# Side-chain swaps in a nanobody against a DinB family protein

The surface covered by this nanobody lay where helices, loops and strands meet on a DinB family protein from Stappiaceae. It offered an acidic loop, a hydrophobic patch bordered by basic side chains, and an exposed strand edge.

Target sequence: MNSYFYLMALNNAYANEKLLGAVCELSDEEFSAPRSGFFPSLKATLNHVLFVDRYYLDALYEEGVGKKVYDAEEISNPGELKSKQAKEDARLVAFCRDLTDKATLRQVATDRGDKGAIEERVDALLLHLFQHQVHHRGQAHAMLSSTRVKPPQLDEFFLEFERDPVAEKHLKTAGMTGWQPK

Starting nanobody: DVQLVESGGGLVQPGGSLRLSCAASGRTDSYANYGWFRQAPGKAREFVVAINWNGVTRDAVSLEGRFTISRDNAKNTVYLQINSLRPEDTAVYYCASNELGSLLSIIRGKPDLYWGQGTLVTVSS

Predicted starting complex, target first:
């Protein structure tokens, strides 16, 4: 088991649960409203995260859908987005739970469109996916500051001191109660 | 150091069923991917079905439902269940595997895969 990828997957699920819980306090109109940022709205930002997650999880599981994951319609309701994101977050946790150090060196094919199928290492894809999640989650978190809903604190997962109860729930469900960095 | 040994081939009647086995030995681990290929007399070797380390399967064109791959990681063995056998299924069946490659590398039938020596299946009335 590669404990760092597993912990990053658990952190990702925790952070999305907290952030999307807050986003769900918005109406559909507020979710879609134009706002300052890299993407034009919370809807656009968070759909991008979901669809990129689907794309890379498809590649990691070798399911062969490829770029067709993007054919699905954008989600306009924040409750539905939260539900769909939670399903993908659970898939990422499951993938990482049984991942050994050797398995991180394995290759999978990514569908790069006109550039064809490209063989890429599992560890590189996971690092990219976690970085992508943190990056855009930060953009959505900042954008939430322009709404009536206060952005939630997302930091308190990895350190035992004052760990968030939601983080402890994720760690406990994973059998990692009281986990600390080595 | 990986060796693949197929077994279970033989003579069967049309409409029958057959289960082929591929026993892996050497440095093969539970994370290896496997595929079945076949080569009919006078034809190129063709992909039949593959399974990755996580249990995801991929089938060649219209063979779905007649050809089923499964694996038993405890025995380092992969199986091919062939149902409703037809005379055109007559071929030598080969097992292939990789260790750190993709499922796509199996499907492409690359020569640098580990290959078994094959087992003959003959379907005749």

All structures and changes in binding described here were computed, and none was measured. Residues are numbered sequentially along each chain, without an antibody numbering scheme.

In the starting model, the nanobody's CDR1 loop lay against target residues T100 to R106. CDR2 reached target E62 and F95, while CDR3 ran from target K102 along Q107 to A109.

## V56->I + L100->G

Binder V56 grazed target Y61 and E62, while binder L100 rested on target K102 and R106 and paired its backbone with that of Q107. The swaps were computed to be unfavorable, and the starting design was kept. No reliable pose emerged, but glycine plausibly gave up packing and loosened the paired backbone.

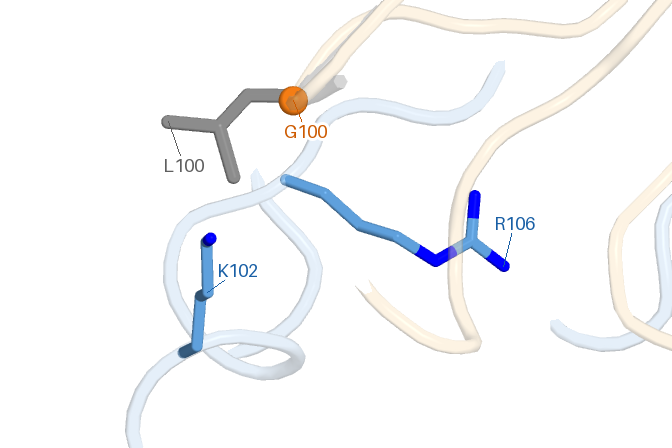
L100->G near target K102 and R106, with the old side chain in gray, the new residue in orange and target residues in blue. Dashes in these pictures mark polar contacts in a single prediction; the discussion ignores those that don't recur across predictions.

## Y31->L + L104->F

Binder Y31 lay against target T100, A103 and R106, and binder L104 against target A109. This variant came out ahead in the prediction and became the best design so far.

L31 packed against target K102 and A103 and hydrogen-bonded through its backbone to R106. F104 reached target A117 as well as A109. A better fit at either site could explain the gain.

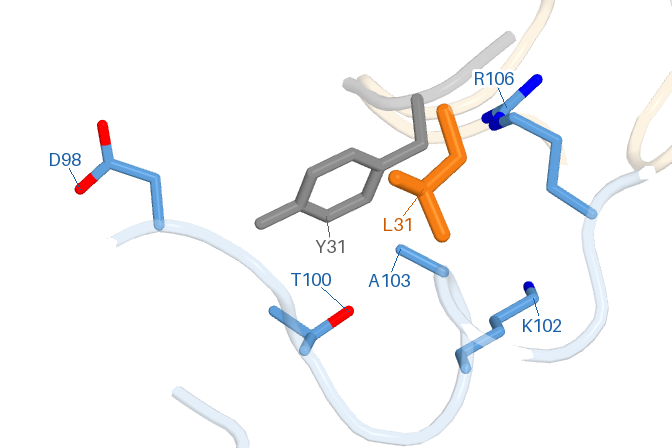
Y31->L beside target T100, K102, A103 and R106.

## L31->R + F104->L

Both new binder residues were swapped again: L31, on target K102 and A103, and F104, on target A109 and A117. The modelled interaction got stronger, and both swaps were carried forward.

R31 hydrogen-bonded to the target backbone at F95 and R97, packed against L99 and A103, and kept the bond to R106. L104 lost the A117 contact. With position 104 restored, arginine at 31 alone accounted for the advantage over the start, perhaps because its long side chain could reach carbonyls near a helix end.

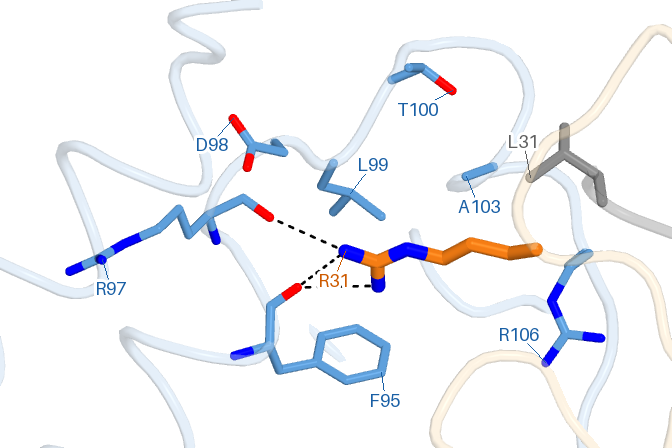
L31->R among target F95, R97, L99, A103 and R106.

## G101->R + L103->Q

Binder G101 and L103 used their backbones to hydrogen-bond to target R106 and E62, respectively. The calculation disfavored the pair of swaps.

R101 kept its bond and leaned on target Q107, but Q103 only brushed E62. Contacts also shifted in the other loops, where binder R31 lost target F95 and L99. The cost may therefore have extended beyond CDR3.

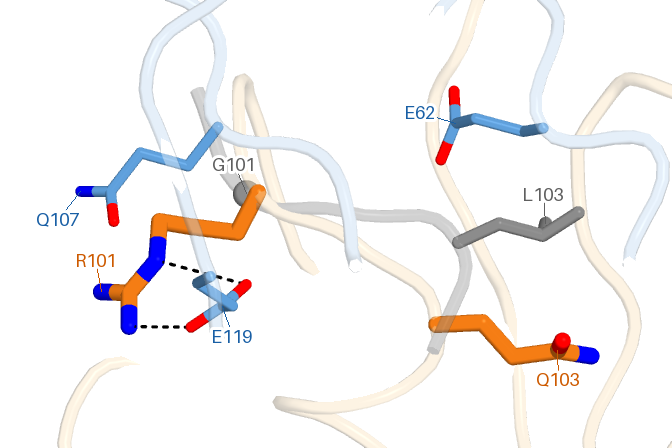
G101->R + L103->Q with target E62, Q107 and E119.

## L100->I + S102->G

Binder L100 and S102 both paired with the backbone of target Q107. L100 also packed against target K102, L105 and R106, while S102 touched V108 and hydrogen-bonded to E119. The variant fell far behind in the prediction.

I100 made only glancing contacts, and G102 kept just the backbone pairing. Isoleucine branches close to the backbone and glycine lacks a hydroxyl, so either could have loosened the hold on the strand, despite new polar contacts elsewhere.

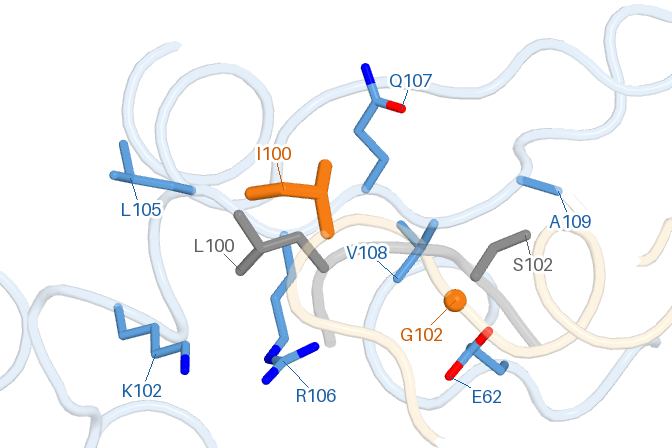
L100->I + S102->G along target K102, L105, R106, Q107 and V108.

## R31->V + N33->D

Binder R31 reached the target backbone at F95 and R97, and binder N33 sat loosely between target E62 and R106. These swaps were computed to be strongly unfavorable.

V31 packed against target K102 and A103 but lost arginine's side-chain bonds. D33 formed a salt bridge with R106 while also lying near the negative E62, so repulsion may have offset the attraction.

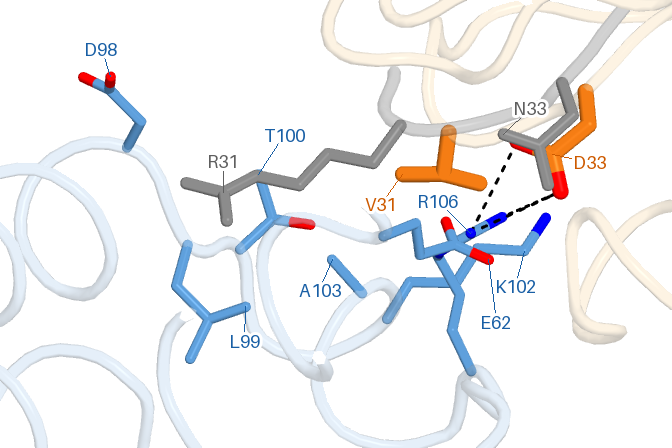
R31->V + N33->D near target E62, K102, A103 and R106.

## N33->K + R108->L

Both binder residues made only light contact, N33 with target E62 and R106, and R108 with target A117. The modelled interaction became much weaker.

K33 formed a salt bridge with E62 and bonded to the backbone of target Q107, while L108 found no lasting partner. Binder S102 lost its own pairing with Q107, suggesting that lysine gained its contacts at the expense of the strand interaction.

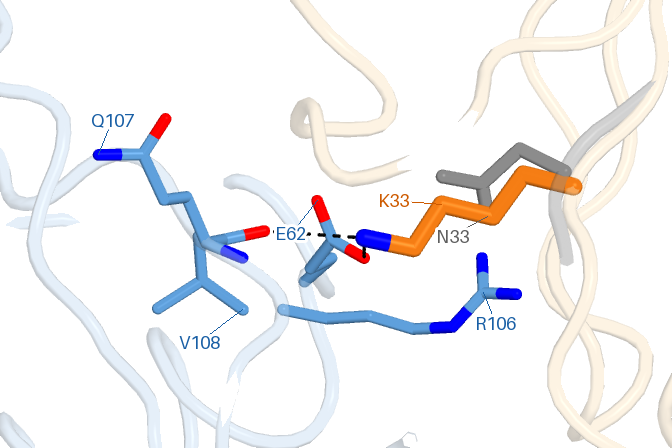
N33->K with target E62, R106, Q107 and V108.

## L100->R + S102->G

Binder L100 and S102 held the backbone of target Q107, with side chains reaching K102 and R106 on one side and V108 and E119 on the other. The calculation heavily disfavored this variant. Its pose was uncertain, but arginine would have brought positive charge to a basic patch, and glycine could not supply serine's bond to E119.

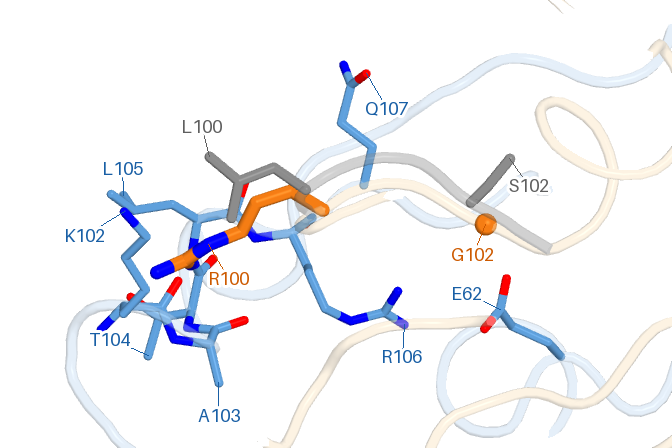
L100->R + S102->G laid onto the earlier design's pose, near target K102, L105, R106 and Q107.

## N52->Q + N54->D

Binder N52 hydrogen-bonded to the backbone of target Y61, and binder N54 rested against the same residue. The pair came out far behind in the prediction and could not be placed reliably. Glutamine may have been too long for the bond, or aspartate poorly suited to the nearby acidic loop.

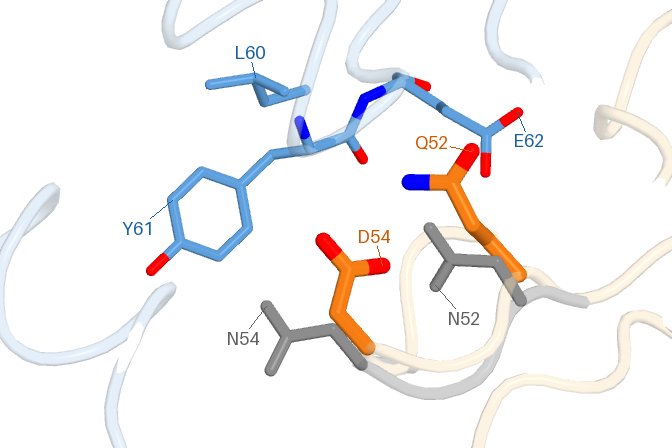
N52->Q + N54->D laid onto the earlier design's pose, beside target L60, Y61 and E62.

## R31->L + L103->Q

Binder R31 bonded to target F95, R97 and R106 and lay on L99 and A103. The backbone of binder L103 bonded to target E62. Together, the swaps were computed to be highly unfavorable.

There was no dependable pose to explain the loss. Q103 had now appeared in two disfavored variants, which cast suspicion on it without isolating its effect.

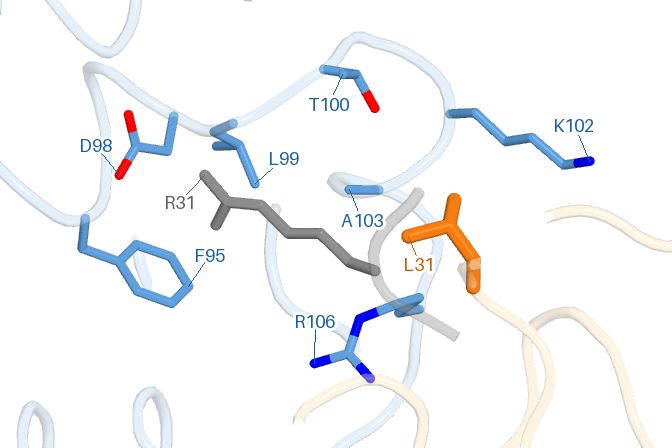
R31->L among target F95, L99, K102, A103 and R106.

## R31->Y + R58->K

Both binder arginines hydrogen-bonded to the target backbone, R31 at F95 and R97, and R58 at E62. With the swaps, the modelled interaction got far weaker.

Y31 returned to its original place on target T100 and A103. K58 bonded to the backbone of target E63 instead, and binder N52 lost its bond to target Y61. Undoing the earlier gain at 31 probably contributed, as may the shift in CDR2.

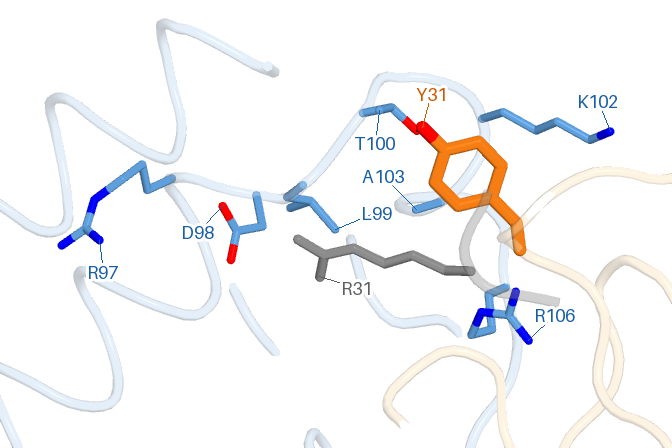
R31->Y near target R97, T100, A103 and R106.

## T28->I + E99->D

Binder T28 had no consistent target contact, whereas binder E99 lay against target K102 and formed a salt bridge with it. The prediction was essentially unchanged, and the swaps were not kept.

I28 skimmed K102, and D99 preserved the salt bridge without the packing. Charge may have mattered more than length at position 99.

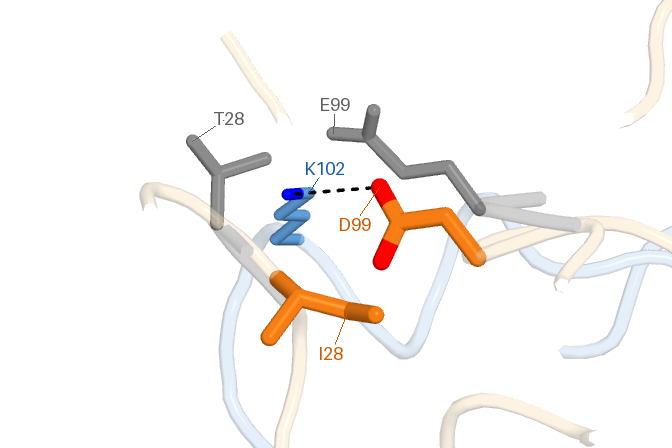
T28->I + E99->D around target K102.

## N52->M + L100->T

Binder N52 bonded to the backbone of target Y61, while binder L100 contacted target K102 and L105 through Q107. This combination was strongly disfavored by the calculation and gave no trustworthy pose. Methionine lacks asparagine's hydrogen-bonding amide, and threonine offers less nonpolar surface than leucine, so either could have been responsible.

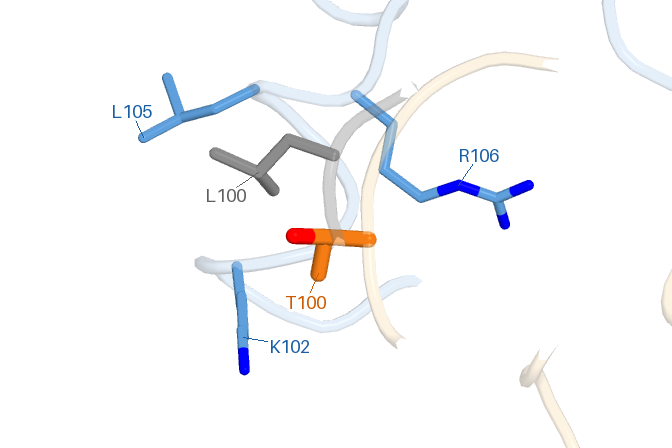
L100->T beside target K102, L105 and R106.

## T28->I + S102->Y

Binder T28 lacked a steady partner, but binder S102 engaged target Q107, V108 and E119. The variant came out far behind in the prediction, with its placement unresolved. Since I28 had been tolerated alongside D99, the likelier cause was tyrosine crowding a site suited to a small side chain.

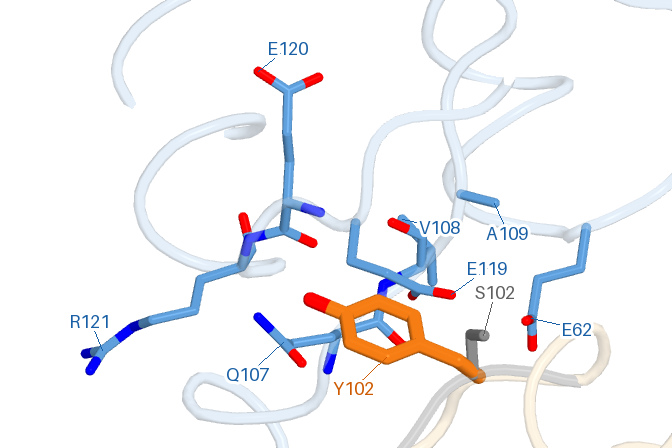
S102->Y laid onto the earlier design's pose, near target Q107, V108, A109 and E119.

## N33->L + G101->Y

Binder N33 lightly touched target E62 and R106, and the backbone of binder G101 bonded to R106. The modelled interaction weakened sharply.

L33 remained in loose contact, while Y101 lost the bond and merely grazed target R106 and Q107. A bulky ring may have disturbed the CDR3 backbone, and leucine may have been a poor match for charged neighbors.

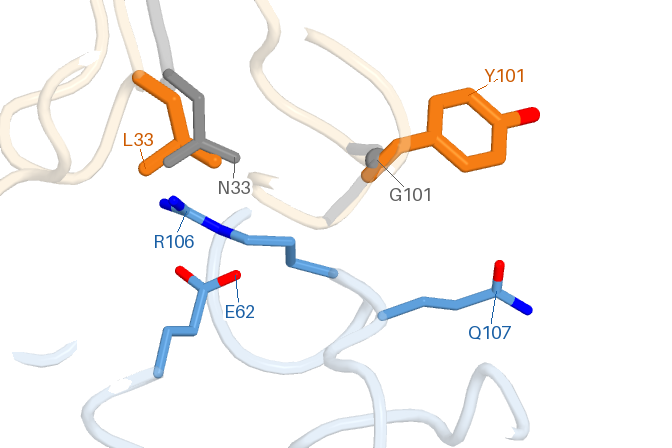
N33->L + G101->Y with target E62, R106 and Q107.

## N33->S + S105->T

Binder N33 was only just in contact with target E62 and R106, as binder S105 was with target E119. These swaps were computed to be very unfavorable. No convincing pose was found, and the faint original contacts did not explain so large a loss.

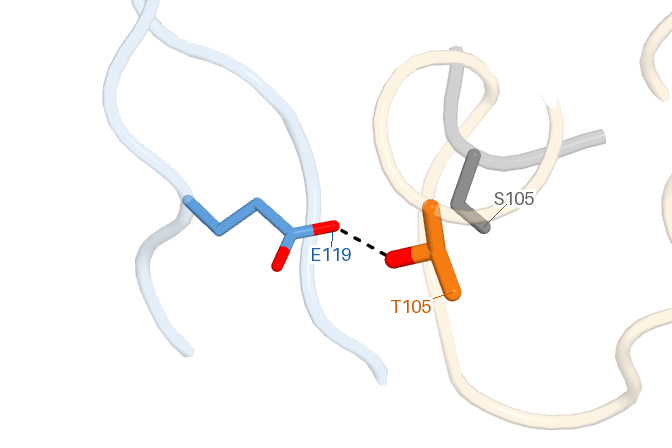
S105->T beside target E119.

## R31->L + N54->L

Binder R31 bonded to target F95, R97 and R106 and covered L99 and A103, while binder N54 touched target Y61. The calculation favored this variant, which became the best design so far.

L31 packed against target K102 and retained the backbone bond to R106. L54 spanned target Y61 and F95. Binder W53 left Y61 and gained target L99 and A103, and binder D29 recovered its salt bridge with K102.

Fuller coverage of the hydrophobic patch may have outweighed arginine's lost bonds. R31->L had fared much worse when paired with L103->Q, so the accompanying swap evidently mattered, although N54->L was never tried alone.

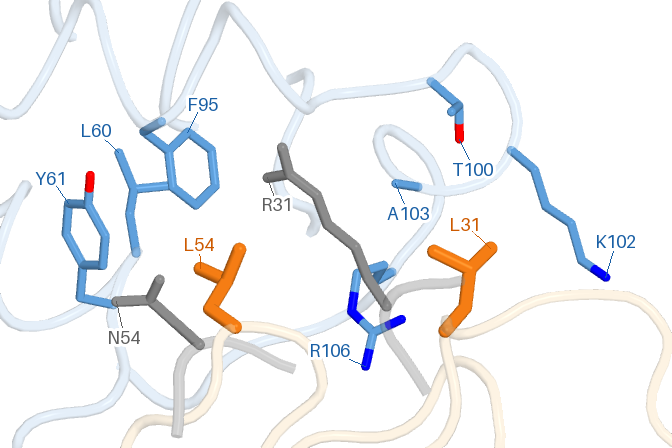
R31->L + N54->L among target Y61, F95, K102, A103 and R106.

## Y31->L + N54->L in the whole interface

The last variant was the best overall. It differed from the start only by Y31->L + N54->L, yet came out far ahead of it in the prediction, with a confidently modelled interface.

Final nanobody: DVQLVESGGGLVQPGGSLRLSCAASGRTDSLANYGWFRQAPGKAREFVVAINWLGVTRDAVSLEGRFTISRDNAKNTVYLQINSLRPEDTAVYYCASNELGSLLSIIRGKPDLYWGQGTLVTVSS

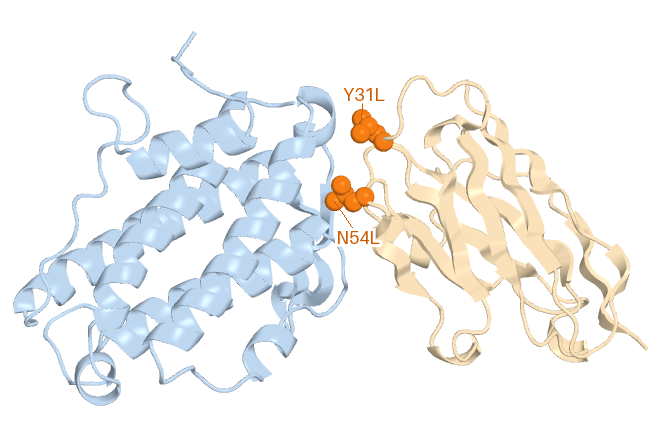
The final complex, with the target in pale blue, the binder in pale orange and the side chains from Y31->L + N54->L as orange spheres.

Along the target's strand edge, the predictions favored binder L100 and S102, both paired with the backbone of target Q107. Leucine covered the nonpolar stems of target K102 and R106, and the small serine reached E119. On the hydrophobic patch formed by target Y61, F95, L99 and A103, the favored design placed an aromatic W53 and an aliphatic L54. At binder position 31, designs with leucine or arginine could outperform those with tyrosine.

Around these sites, the best model had acidic binder residues at 29 and 99 facing target K102, a neutral N33 bonded to target R106, and N52, R58 and the L103 backbone bonded to target E62.

The predictions disfavored variants that replaced binder L100, N33 or N52, removed or enlarged the side chain at 102, added bulk at 101, or put glutamine at 103. These cautions are inferences from paired swaps. Overall, the calculations favored adding nonpolar contact near target Y61 and F95 while preserving the backbone pairing with Q107.